# Mutating a nanobody against holo-ACP synthase

The target, holo-ACP synthase from *Buchnera aphidicola*: MCIFGIGIDIVEIKRIRKIAFRLGDKLALRILSEAEQKEFLFQKNKISFLAKYFSIKEAASKALGMGIQKKISFKNFQIEKDSLGKPKLNLFKEAKKIALLNKIKFIHVSFTDEKSYVSAIVIMEK

The starting nanobody: QVQLVESGGGLVQAGGSLRLSCAASRRDFHHYAMAWFRQAPGKEREFVAKIGGSDLSTTYGDSVKGRFTISRDNAEYLVYLQMDSLKPEDTAVYYCAAIFMGSDEVDESEFDYWGQGTQVTVSS

The site was mostly helical. There the target offered hydrophobic residues, including I16, I19, L27, F54 and F74, among charged ones such as R15, R22, R30 and E58.

Numbering runs sequentially along each chain, not by an antibody scheme, and all mutations are the binder's. Every structure and change in binding below was computed rather than measured.

## 1. R27S+G102Y

Neither R27 in CDR1 nor G102 in CDR3 had a consistent target contact. The bottom line was essentially unaffected predicted binding, so the starting design remained the incumbent, the best so far. S27 found no partner and Y102 only grazed target K71, I72 and S73, probably too lightly to matter.

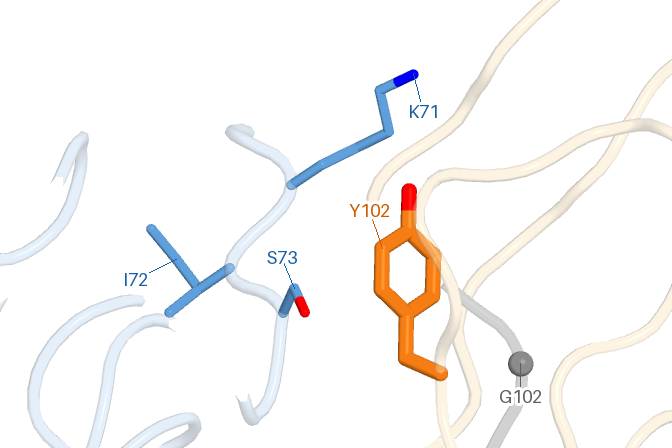
G102Y, with the old residue gray, the new one orange, and target K71, I72 and S73 blue. In every panel, a dashed line is a polar contact in that particular model; the text counts only contacts that most of the models share.

## 2. D28R+F100Y

D28 in CDR1 formed a salt bridge with target R15, while F100 in CDR3 lay against target I16, I19, L27 and F54. Predicted binding went down, and the variant could not be placed reliably. Arginine may have repelled R15, or tyrosine's hydroxyl may have been costly to bury.

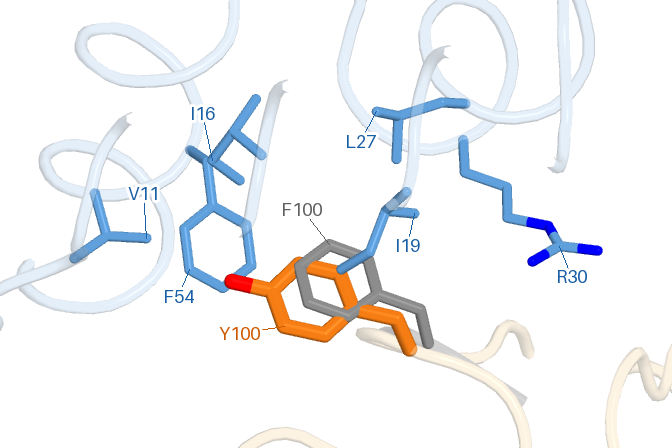
F100Y overlaid on the earlier pose, with target V11, I16, I19, L27, R30 and F54.

## 3. Y32H

Y32 in CDR1 just brushed target I19. The mutation was predicted to be roughly affinity-neutral and was not kept. H32 made no lasting contact, suggesting that the tyrosine had added little. Elsewhere, binder D55 left target K71, and binder D112 lost its backbone hydrogen bond to target R22.

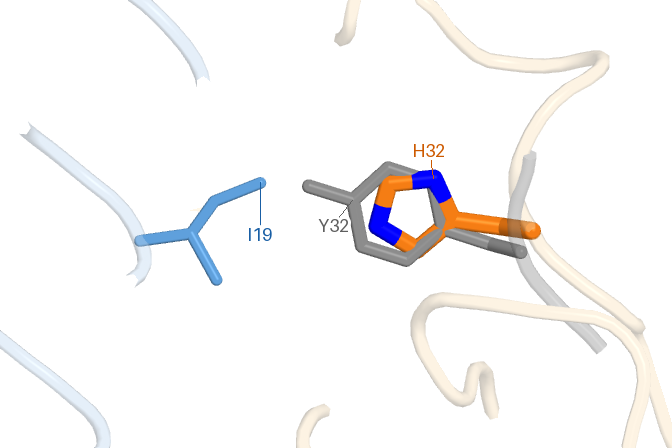
Y32H beside target I19.

## 4. D55N+M101F

D55 in CDR2 rested on target K71, and M101 in CDR3 on target R30, I31, F54 and F74. The modelled association seemed to improve, and this variant became the incumbent. F101 kept methionine's partners, N55 only skimmed target I72, and the D112 backbone bond disappeared. The ring may have filled the patch better, but neither mutation was tested alone.

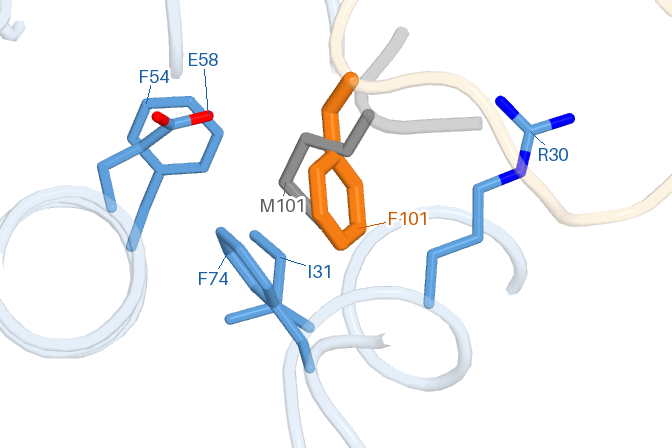
M101F among target R30, I31, F54, E58 and F74.

## 5. S54M

S54 in CDR2 hydrogen-bonded to target E58 and touched target K62. The variant was predicted to underperform the incumbent by a wide margin, and had no dependable pose. Methionine lacks serine's hydroxyl and was perhaps too large for this position.

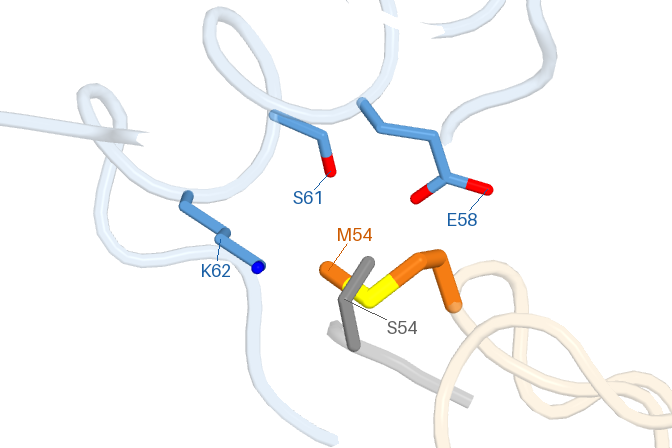
S54M near target E58, S61 and K62.

## 6. D28W+F101L

D28 paired with target R15, and F101 sat against target R30, I31, F54 and F74. The bottom line was greatly improved predicted binding, and both mutations were carried forward.

In a shifted pose, W28 spread across target V11, R15, I16, I19 and F54, while L101 retained R30, F54 and F74. Binder H31 left target V11 and switched its hydrogen bond from target D9 to E58. Binder R27 replaced R26 as the positive charge near target R15. Burying a broad indole ring plausibly outweighed the lost salt bridge, though leucine's share could not be separated.

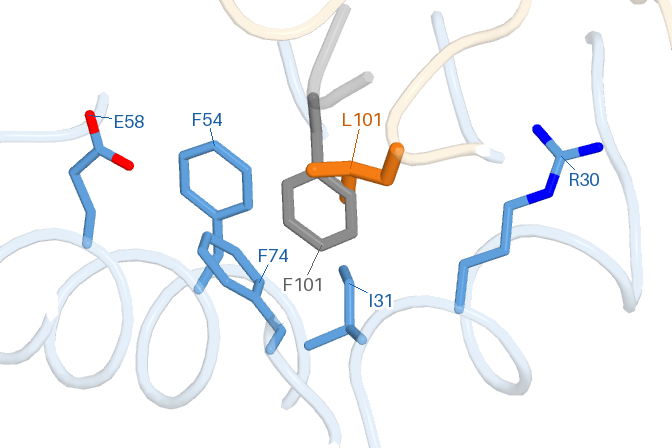
F101L among target R30, I31, F54, E58 and F74.

## 7. W28N+L101F

W28 covered the patch around target I16 and I19, and L101 touched target R30, F54 and F74. Computed binding went down sharply, leaving no trustworthy pose. A small, polar asparagine probably could not replace the indole's surface. F101 had been tolerated earlier, which points toward position 28 without isolating it.

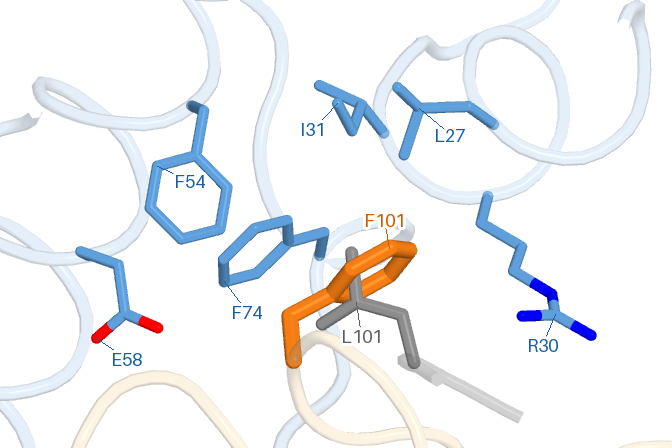
L101F with target L27, R30, I31, F54, E58 and F74.

## 8. D112Y

D112 in CDR3 formed salt bridges with target K26 and R30, touched L23 and made a backbone hydrogen bond to R22. The mutation was predicted to be strongly affinity-reducing, and no convincing complex emerged. This basic stretch of helix likely favored a compact negative charge over a bulky neutral ring.

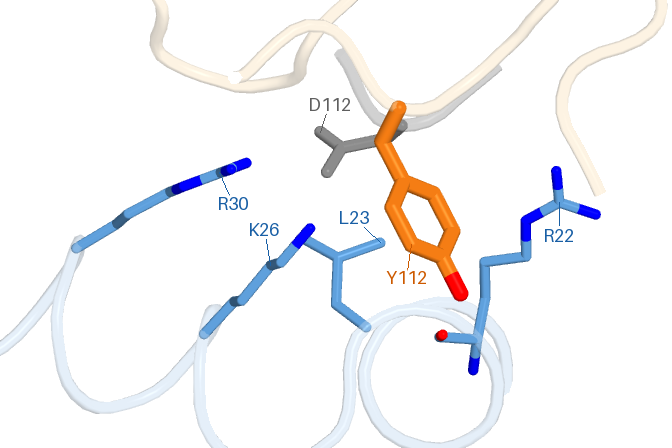
D112Y overlaid on the earlier pose, with target R22, L23, K26 and R30.

## 9. H30Y+H31N

Both CDR1 histidines hydrogen-bonded to target E58, and H31 also leaned on target F54 and F74. The modelled association seemed to deteriorate severely, and the new contacts were uncertain. Tyrosine and asparagine can both donate hydrogen bonds, so histidine's particular reach and shape may have mattered at one or both positions.

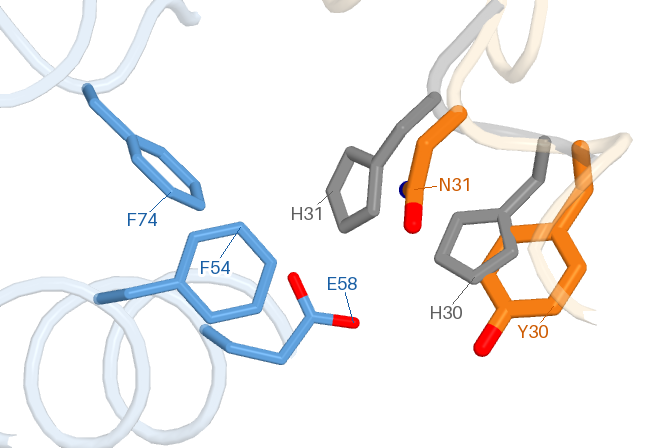
H30Y+H31N overlaid on the earlier pose, with target F54, E58 and F74.

## 10. Y32T+N55L

Y32 lightly touched target I19, as N55 did target K70 and K71. In the prediction, the variant fell far short of the incumbent and lacked a reliable pose. Such faint contacts did not explain so large a loss.

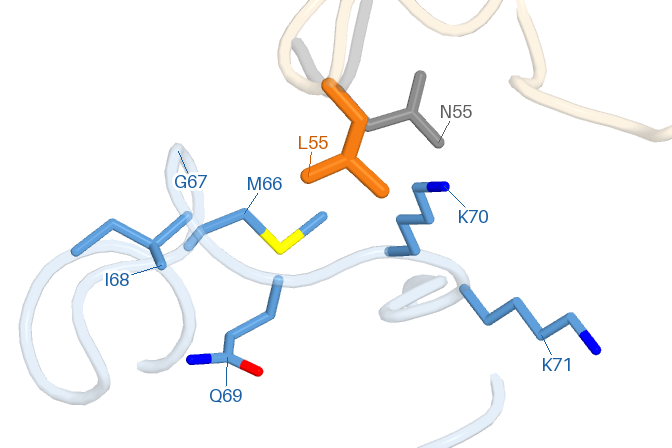
N55L overlaid on the earlier pose, with target residues M66 through K71.

## 11. S54W+N55Y

S54 by now had no regular partner, and N55 brushed target K70 and K71. The bottom line was much poorer predicted binding, with no settled placement. Two large aromatics may have crowded CDR2 against the target or distorted the loop.

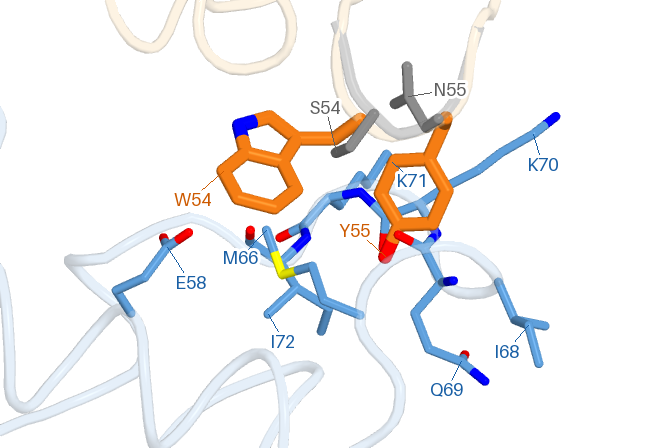
S54W+N55Y overlaid on the earlier pose, with target E58, M66 and I68 through I72.

## 12. N55W+D112W

N55 skirted target K70 and K71, while D112 bridged target K26 and R30. Predicted binding dropped steeply, and the pose was unresolved. Losing the aspartate might have sufficed, as in variant 8, although bulk at 55 could have contributed.

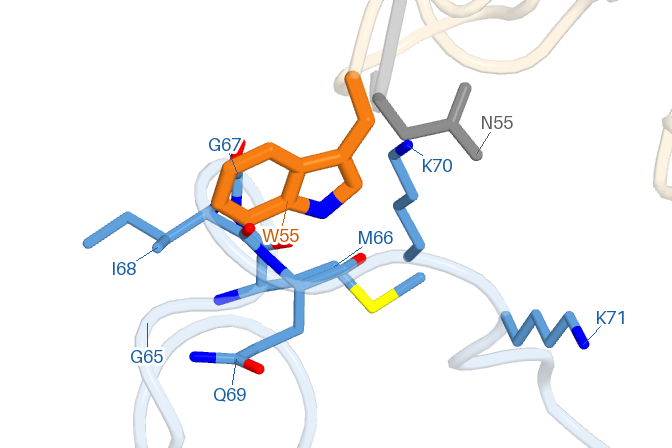
N55W overlaid on the earlier pose, with target residues G65 through K71.

## 13. I99A+D112E

I99 in CDR3 pressed against target R30, one of D112's salt-bridge partners. The pair was computed to be strongly affinity-reducing and gave no credible pose. Glutamate preserved the charge, so its extra length, the packing lost with alanine, or both probably disturbed the fit around R30.

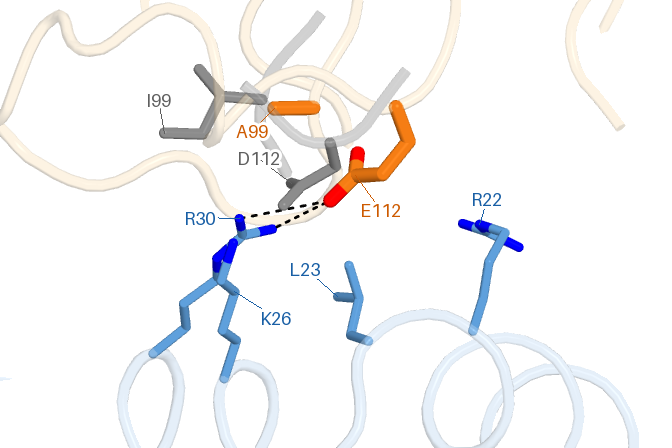
I99A+D112E with target R22, L23, K26 and R30.

## 14. R27Y

R27 lay against target R15, bringing two positive charges together. The modelled association seemed to improve, making this the new incumbent. Y27 kept the packing and added a hydrogen bond to R15. The likely gain came from exchanging repulsion for a neutral partner whose flat ring and hydroxyl both suit arginine.

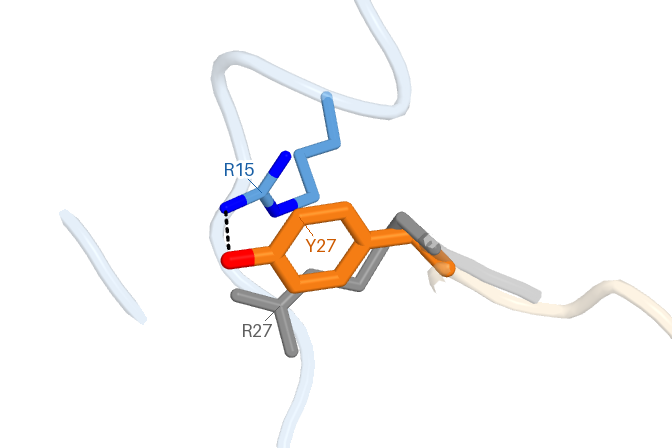
R27Y beside target R15.

## 15. Y27N+S109L

Y27 packed against and hydrogen-bonded to target R15, while S109 in CDR3 grazed target K26. The variant was predicted to underperform the incumbent. N27 scarcely reached R15 and L109 remained as peripheral as serine, so losing the tyrosine was the likelier cause.

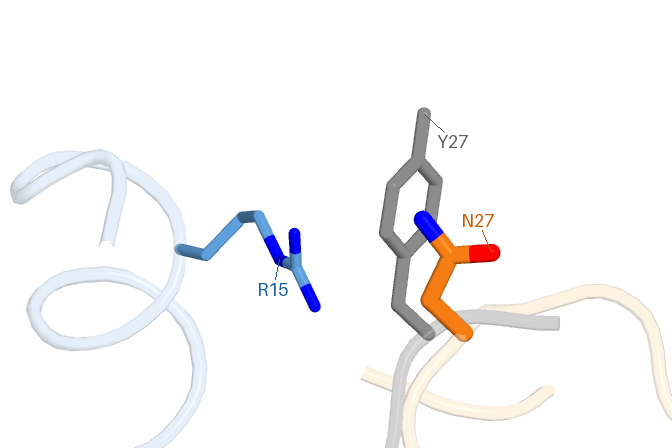
Y27N beside target R15.

## 16. L56V

L56 in CDR2 had no persistent contact with the target. The bottom line was little change in predicted binding, and the incumbent stayed. V56 found no partner either, as expected of a conservative swap outside the contact surface.

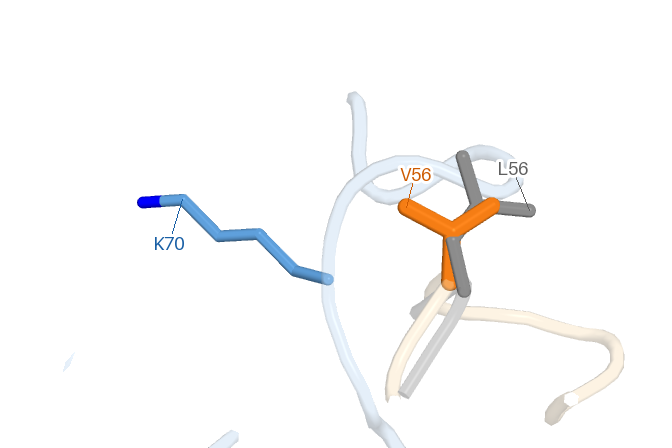
L56V with target K70.

## 17. Y113K

Y113 in CDR3 rested on target R22 and L23. Predicted binding went down. K113 kept R22 but lost L23, and binder D112 traded its backbone bond to R22 for a salt bridge. Lysine probably covered less hydrophobic surface while bringing positive charge to an already basic helix.

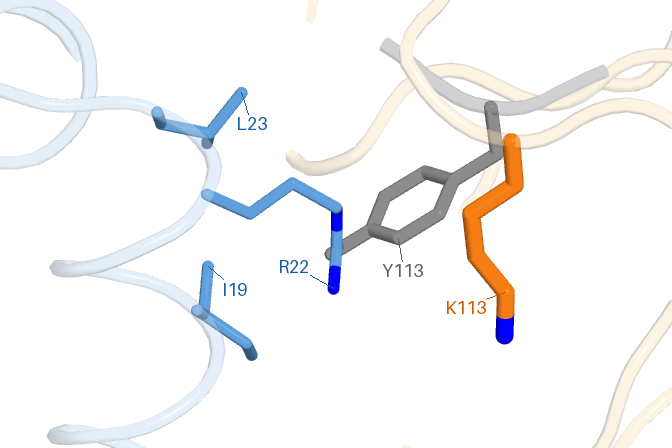
Y113K with target I19, R22 and L23.

## What this target wants

The best design carried R27Y+D28W+D55N+M101L. It was predicted to bind far better than the start, with moderate confidence in its interface.

Its sequence: QVQLVESGGGLVQAGGSLRLSCAASRYWFHHYAMAWFRQAPGKEREFVAKIGGSNLSTTYGDSVKGRFTISRDNAEYLVYLQMDSLKPEDTAVYYCAAIFLGSDEVDESEFDYWGQGTQVTVSS

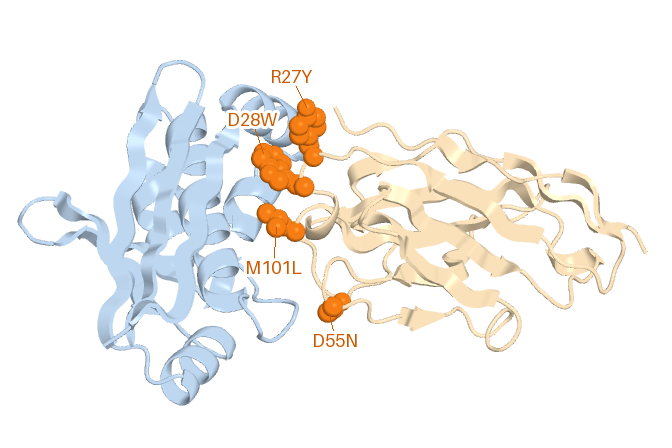
The final complex, target pale blue and binder pale orange, with side chains that differ from the start as orange spheres.

The predictions favor hydrophobic cover around target F54, supplied by a broad aromatic at binder position 28, phenylalanine at 100 and a nonpolar residue such as leucine at 101. Around that core they favor matched partners: binder Y27 for target R15, H30 and H31 for target E58, I99 and D112 for target R30, and Y113 for target R22 and L23. Several of these preferences rest on paired mutations, and those at 27, 112 and 113 have the most direct support.

They argue against positive charge facing the target's arginines, added polarity in the hydrophobic core, replacing the aspartate at 112, and bulky residues at binder position 54 and possibly 55.